# Designing a minibinder for a sea cucumber SRCR domain

An arginine, long and positively charged, stands on a strand of the SRCR domain-containing protein of *Holothuria leucospilota*. It shares the site considered here with a glutamate and a loop rich in aromatic side chains. The binder was a 70-residue miniprotein that faced this surface with two helices.

Target sequence: MSHVLTLSIISVISVDSGSVIQDVRLVNGTSQSSGRIEVLHKGEWGTVCEDGWNLTDSNVVCRQLGYPTALETYRHAFFGEGSGFIWSNELQCIGNESFLSECKQDESRDPVCNHQQDVGVRCGSKRINVC

Starting binder: SPEEYAAAFKGRYEQSQASNAARIEADQRELASGRASPEERAELRQLIEEDREMMRFGDERYAQFKAENQ

This is the structural model for those sequences.
Amino acid sequence: MSHVLTLSIISVISVDSGSVIQDVRLVNGTSQSSGRIEVLHKGEWGTVCEDGWNLTDSNVVCRQLGYPTALETYRHAFFGEGSGFIWSNELQCIGNESFLSECKQDESRDPVCNHQQDVGVRCGSKRINVC
Amino acid sequence: SPEEYAAAFKGRYEQSQASNAARIEADQRELASGRASPEERAELRQLIEEDREMMRFGDERYAQFKAENQ
Repeated sequence: MSHVLTLSIISVISVDSGSVIQDVRLVNGTSQSSGRIEVLHKGEWGTVCEDGWNLTDSNVVCRQLGYPTALETYRHAFFGEGSGFIWSNELQCIGNESFLSECKQDESRDPVCNHQQDVGVRCGSKRINVC
Repeated sequence: SPEEYAAAFKGRYEQSQASNAARIEADQRELASGRASPEERAELRQLIEEDREMMRFGDERYAQFKAENQ
């Protein structure tokens, strides 16, 4: 009886690890610190929909990439349209997460998005101490 | 509609350029204050150039957008 529960827990952990955001990158920006946000999910890169995306989510993206914070979120495919899947589940980042995969998701929303709605970000410098 | 999309794009572009210009102005004021060390002055000049490069990118992106969405 107890061994069945252990196997179930292991199986669930393995399956769930493949269903989350695995990595993030910035594409087509002015530097490594700006660009269209792309996320790795199930081994494929896709874009992120602007619907439900806010600066708090952008801060987590920037922190995951090694920057202190986000300076600005860009909508309407400012950094160009991507391709592939569009991540449209609303993330509920609280702001202190180190990785997007740590943010809770609101899967009750399912907005219809297209690549004209691809979101981008500009991250701050690692040495912003001028205030 | 195409008109609504274009208006939204223009509005975001203008807001972004205003934010970049405001950051440049603030950094220029800090440089002018005389309070920054030589190392801090170098950092401020780099931040200003990054904002100017983003403004140039934004101008080019907006010009491209207008040409594509006439």

All structures and outcomes below were computed from models of the interface, and none was measured. Every mutation was made in the binder, and each mutant was built on, and compared with, the best design so far.

## 1. A8G

Binder A8, in helix 1, rested against H76 in the target's aromatic loop. With glycine in its place, predicted binding was about the same, and the starting design was retained. G8 only grazed the histidine, so the alanine's methyl group apparently contributed little.

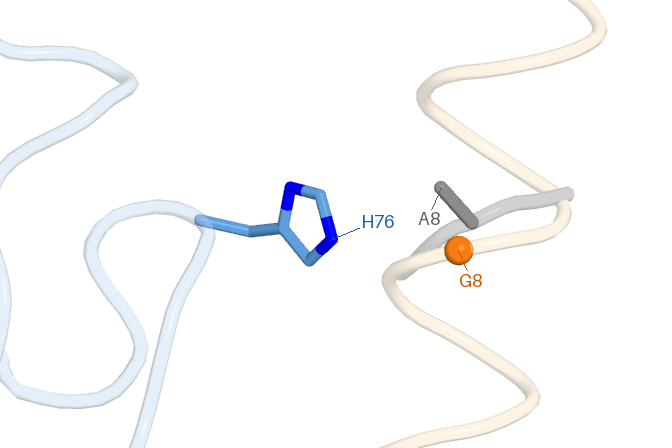
A8G beside target H76, with the old side chain in gray, the new one in orange and target residues in blue. In every panel, a dashed line is a polar contact in that particular model; the text counts only contacts that most of the models share.

## 2. Y5R + A8G

The same glycine was combined with a mutation of binder Y5, which lay against target H76 and Q116. Computed binding went up, and this mutant became the best design so far.

R5 formed a salt bridge with target E81 and hydrogen-bonded to Q116. Farther along helix 1, R12 moved clear of the like-charged target R75, pairing with target E72 and leaning on Y74. Since A8G alone had been neutral, Y5R probably drove the gain, perhaps by suiting this polar patch better than tyrosine.

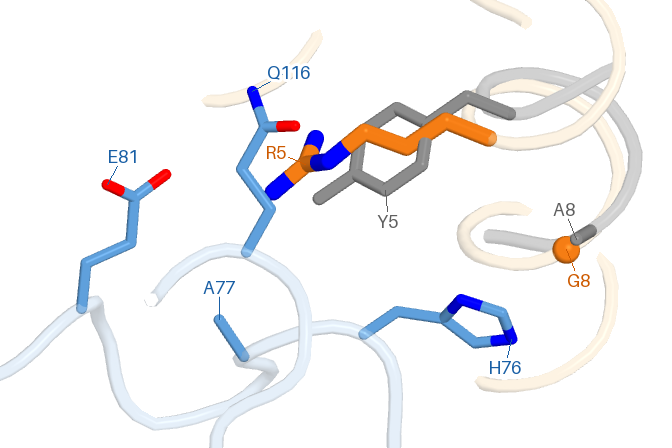
Y5R + A8G with target H76, A77, E81 and Q116.

## 3. R5H + D51Q

Binder R5 engaged target E81 and Q116, while D51, in helix 2, formed a salt bridge with target R122. The double mutant came out far behind in the prediction and was discarded. It could not be placed reliably on the target. Both mutations removed a charged partner, so this mutant alone could not show which mattered.

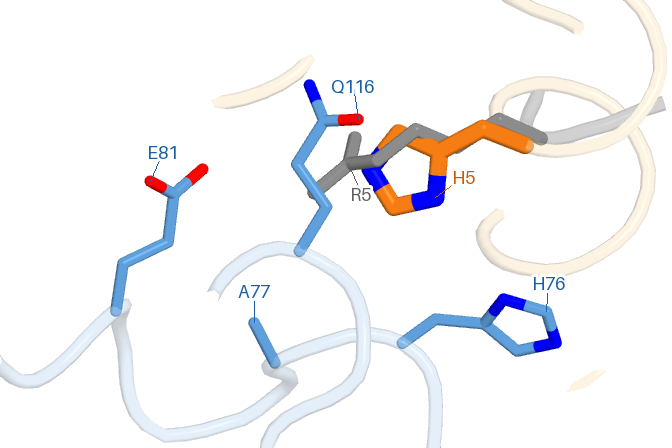
R5H with target H76, A77, E81 and Q116.

## 4. D51K

Here the binder aspartate paired with target R122 was changed on its own, to lysine. Predicted binding was much weaker, with no dependable bound structure, and D51 stayed. The likely cause was charge reversal, which would turn attraction to the arginine into repulsion.

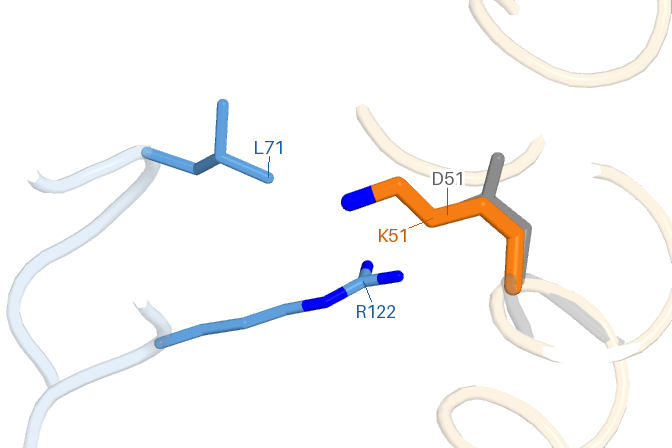
D51K, laid onto the earlier design's pose, with target L71 and R122.

## 5. L44K + D51G

Binder L44, in helix 2, had no lasting contact with the target, whereas D51 was the partner of target R122. The modelled interface deteriorated, and neither mutation was kept.

K44 also stayed clear of the target, and G51 scarcely reached R122. The binder shifted: its F9 left target F78, and its R12 traded the bridge to target E72 for a position near R75. Loss of the negative charge was a plausible cause, although L44K may have contributed.

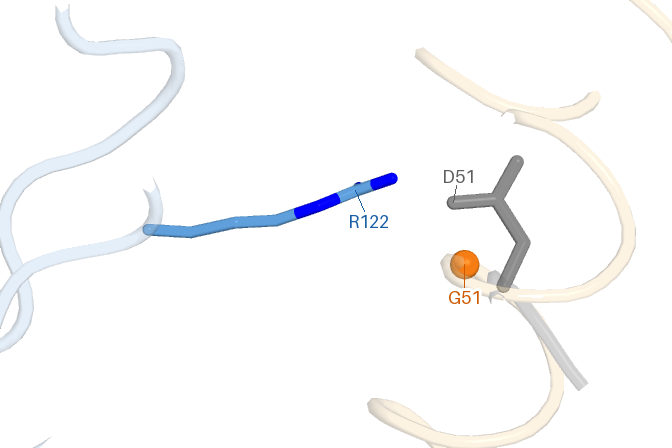
D51G with target R122.

## 6. R23K

Binder R23, in helix 1, formed a salt bridge with target E72 but also lay close to the positive R122. Computed binding went down with lysine, so arginine remained. K23 was still near target R122 but no longer paired with E72, and binder M54 lost contact with target F78. Lysine seemed to keep the repulsion without the compensating attraction.

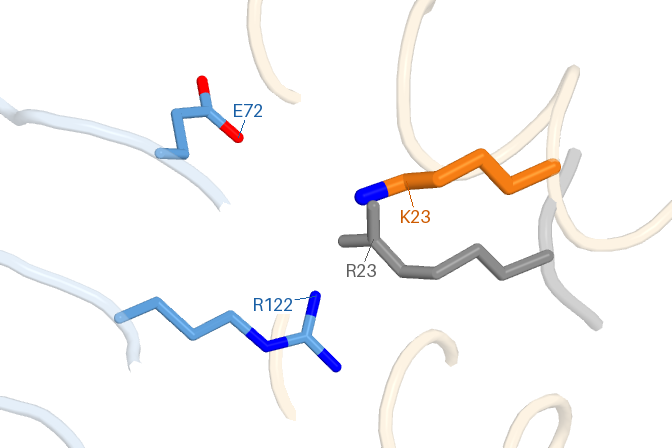
R23K with target E72 and R122.

## 7. N20R + R35E

Binder N20, in helix 1, hydrogen-bonded to target R122, while R35 sat in a binder loop with no persistent target contact. The modelled interaction got much weaker, and the mutant was dropped. No trustworthy complex emerged. A bulky cation beside the target arginine was the more obvious suspect, but the two mutations were not separated.

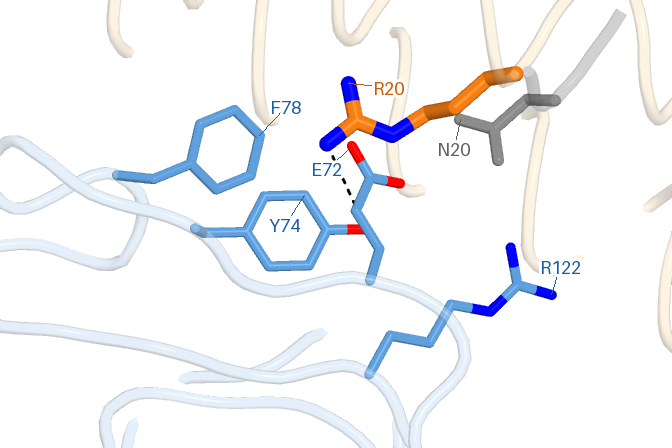
N20R with target E72, Y74, F78 and R122.

## 8. Y62W

Binder Y62 lay in helix 2 and made no steady contact with the target. Tryptophan came out ahead in the prediction, making this the best design so far. W62 did not engage the target either, and the only notable change was that binder M54 moved off target F78. The contacts did not explain the gain.

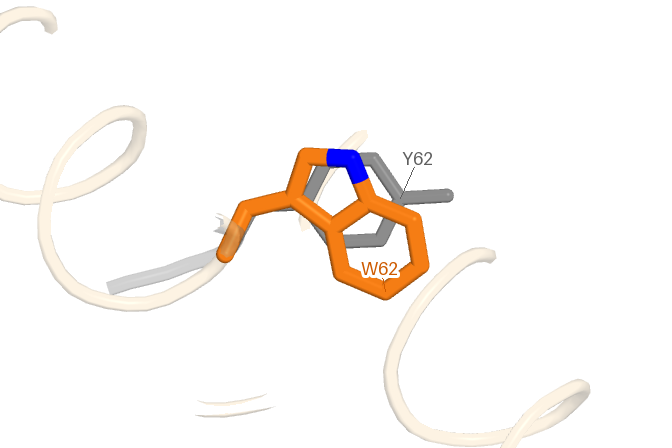
Y62W, with no target residue close enough to be drawn.

## 9. R5H

Binder R5, which bridged to target E81 and lay against Q116, was now changed to histidine alone. Computed binding hardly moved, and R5 was retained.

H5 rested on target H76 and Q116 without a salt bridge, so the pairing with E81 was evidently replaceable. This also pointed to D51Q as the main liability in mutant 3, although that mutant had lacked W62.

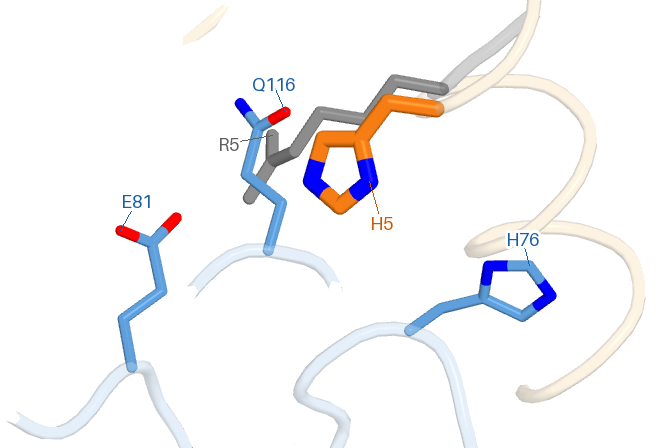
R5H with target H76, E81 and Q116.

## 10. R12K + F57Q

Binder R12 formed a salt bridge with target E72, hydrogen-bonded to the T73 backbone and lay across Y74 and F78. In helix 2, binder F57 packed against target T30, F78 and F79. The modelled interface deteriorated sharply, and the pair was rejected.

The binder had no well-defined position. Glutamine would be a poor substitute for a phenyl ring among aromatic side chains, but the share due to R12K remained unknown.

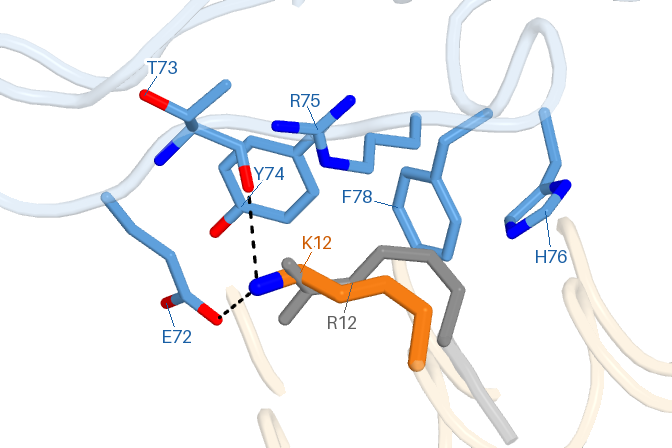
R12K with target E72, T73, Y74, R75, H76 and F78.

## 11. G8N + M54W

Binder G8 just brushed target H76, and M54, in helix 2, nestled against target T30, F79 and R122. Predicted binding was far weaker, so both original residues stayed. The model gave no credible arrangement of the two proteins. A rigid indole may not have fitted where flexible methionine had, though asparagine at position 8 could also have interfered.

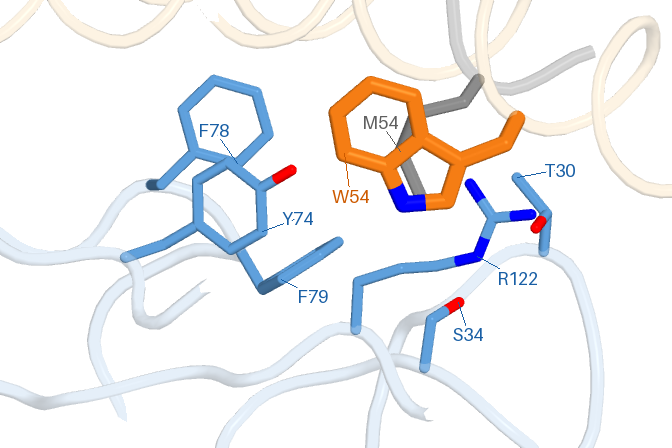
M54W with target T30, S34, Y74, F78, F79 and R122.

## 12. G8Q + Q15E

Both positions in helix 1 had only glancing contacts, G8 with target H76 and Q15 with target E72. This mutant came out behind in the prediction and was set aside.

Q8 now packed against H76, while E15 remained at the fringe of E72. Crowding at the histidine or repulsion between the glutamates could have been responsible. In either case, added contact did not ensure a better design.

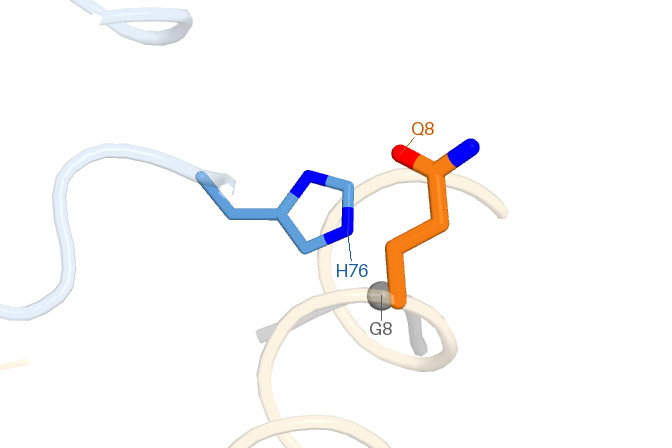
G8Q with target H76.

## 13. N20W

The binder asparagine that hydrogen-bonded to target R122 was replaced by tryptophan. Computed binding went down steeply, and N20 was kept. No convincing binding mode remained. Together with the mutant containing N20R, this suggested that the position needed a compact side chain able to accept a hydrogen bond from the arginine.

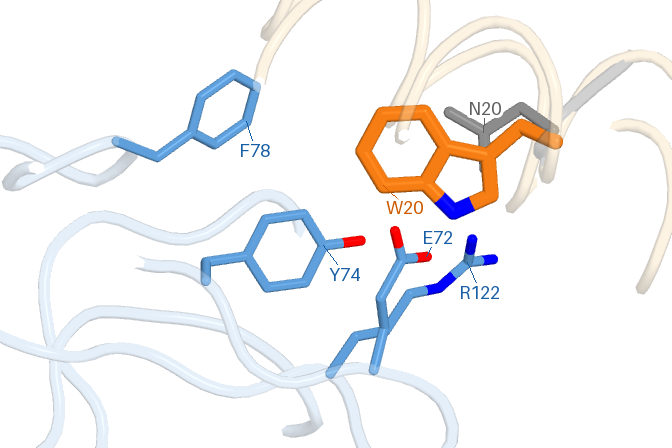
N20W, laid onto the earlier design's pose, with target E72, Y74, F78 and R122.

## 14. R23Q

Binder R23, paired with target E72 and close to R122, was exchanged for neutral glutamine. The modelled interaction got weaker, and the mutation was not adopted.

Q23 made no consistent target contact, so relief from the like charge apparently did not offset what was lost. Since lysine had also fallen short, arginine's reach or its guanidinium group seemed to matter more than charge alone.

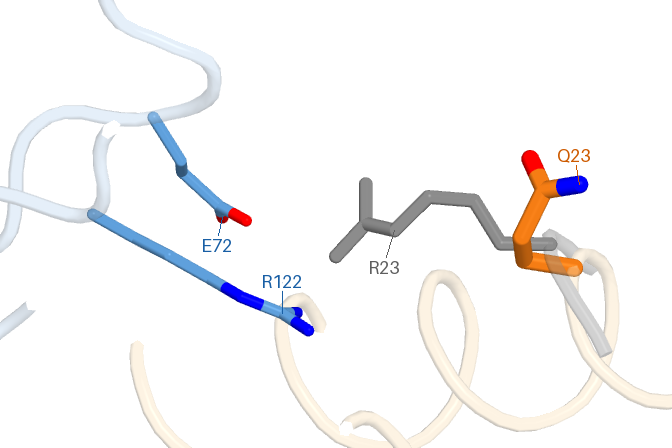
R23Q with target E72 and R122.

## 15. R61H

Binder R61, in helix 2, hydrogen-bonded to the backbone of target A77 and F78 and lay against F78. Predicted binding was weaker with histidine, leaving R61 in place.

H61 still touched F78 but bonded to the target H76 backbone instead, and the binder shifted. Binder S16 gained a hydrogen bond to target E72, but R5 lost E81 and Q116, and F9 lost F78. The shorter side chain probably could not hold the loop in the same way.

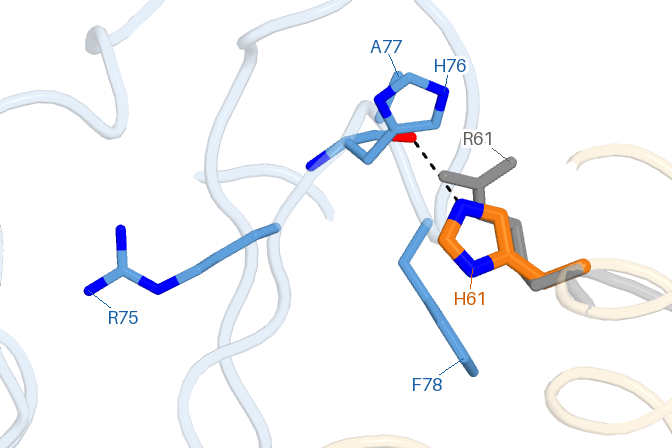
R61H, with the old binder laid onto the new pose, beside target R75, H76, A77 and F78.

## 16. D51E

Binder D51, the salt-bridge partner of target R122, was lengthened by one methylene group. The two designs came out about level in the prediction, and aspartate was retained.

E51 made only marginal contact with R122, while binder S16 settled against target F78 and binder R23 bonded to the target L71 backbone. These contacts may have compensated. Still, every mutant lacking an acid here had fared worse, suggesting that nearby negative charge counted for more than exact geometry.

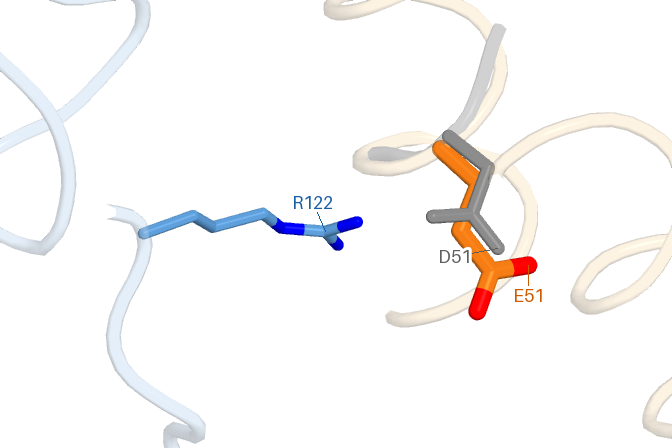
D51E with target R122.

## 17. G8Q + F9S

Binder G8 skimmed target H76, and its neighbour F9 packed against target F78. Computed binding went down heavily, and the mutant was abandoned. Its position on the target was uncertain. G8Q had appeared in a milder setback, so loss of the aromatic ring plausibly deepened this one, but F9S was never tested alone.

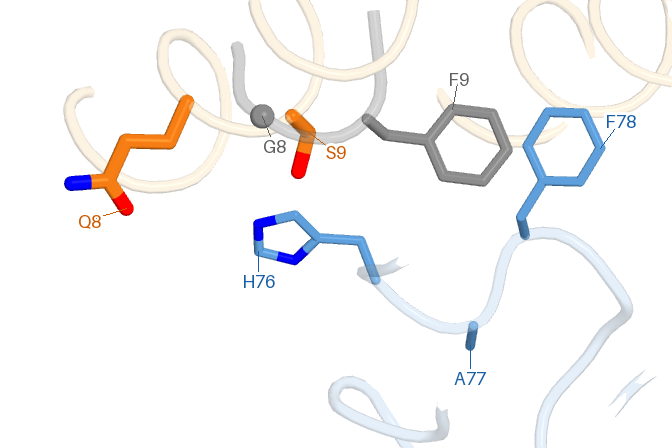
G8Q + F9S with target H76, A77 and F78.

## 18. R12Q

Binder R12 paired with target E72, bonded to the T73 backbone and covered Y74 and F78. With glutamine, the modelled interface improved, and the mutation was carried forward.

Q12 hydrogen-bonded to E72 and the target R75 backbone while still lying against both aromatic rings. Binder R23 lost its salt bridge to E72, so that pairing was not indispensable. A neutral amide may have satisfied the polar groups here without the cost of partly burying a charge near R75.

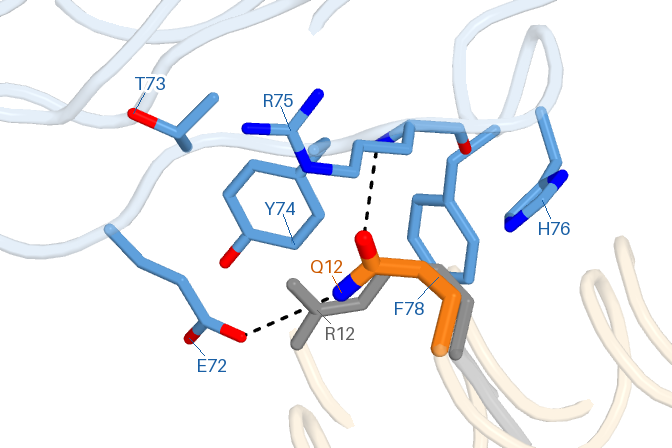
R12Q with target E72, T73, Y74, R75, H76 and F78.

## The resulting design

The best design overall carried Y5R + A8G + R12Q + Y62W. Its interface was modelled with confidence, and its predicted binding was much stronger than that of the starting binder.

Final binder: SPEERAAGFKGQYEQSQASNAARIEADQRELASGRASPEERAELRQLIEEDREMMRFGDERWAQFKAENQ

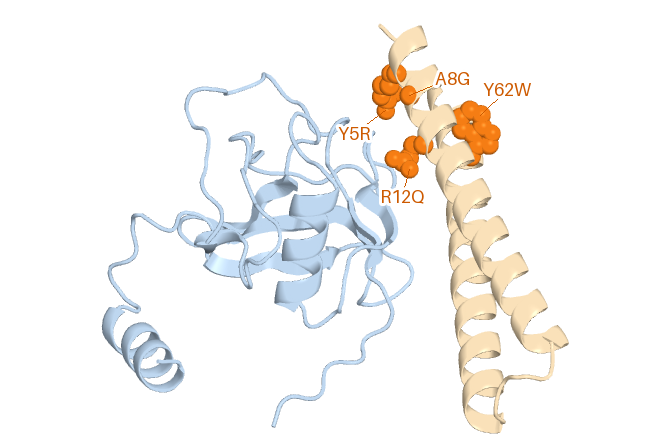
The final complex, with the target in pale blue, the binder in pale orange and the side chains that differ from the start as orange spheres.

## What this target wants from a binder

Around target R122, the predictions favored an acid at binder position 51 and a compact hydrogen-bond acceptor, asparagine, at 20. Lysine at 51 and tryptophan at 20 were strongly disfavored. Arginine was preferred to lysine or glutamine at 23, despite the neighbouring positive charge.

The hydrophobic centre of the modelled interface consisted of binder F9, M54 and F57 against target T30, H76, F78 and F79. Mutants that made either phenylalanine polar or enlarged the methionine fared very poorly, although each carried a second mutation. Arginine was favored over histidine at 61, where it reached the backbone of the target loop.

Along helix 1, the predictions favored glutamine at 12, bonding to target E72 and the R75 backbone, and arginine or histidine at 5, near target Q116. Position 8, beside target H76, was safest as glycine or alanine. Tryptophan was preferred at 62, for reasons the contacts did not reveal.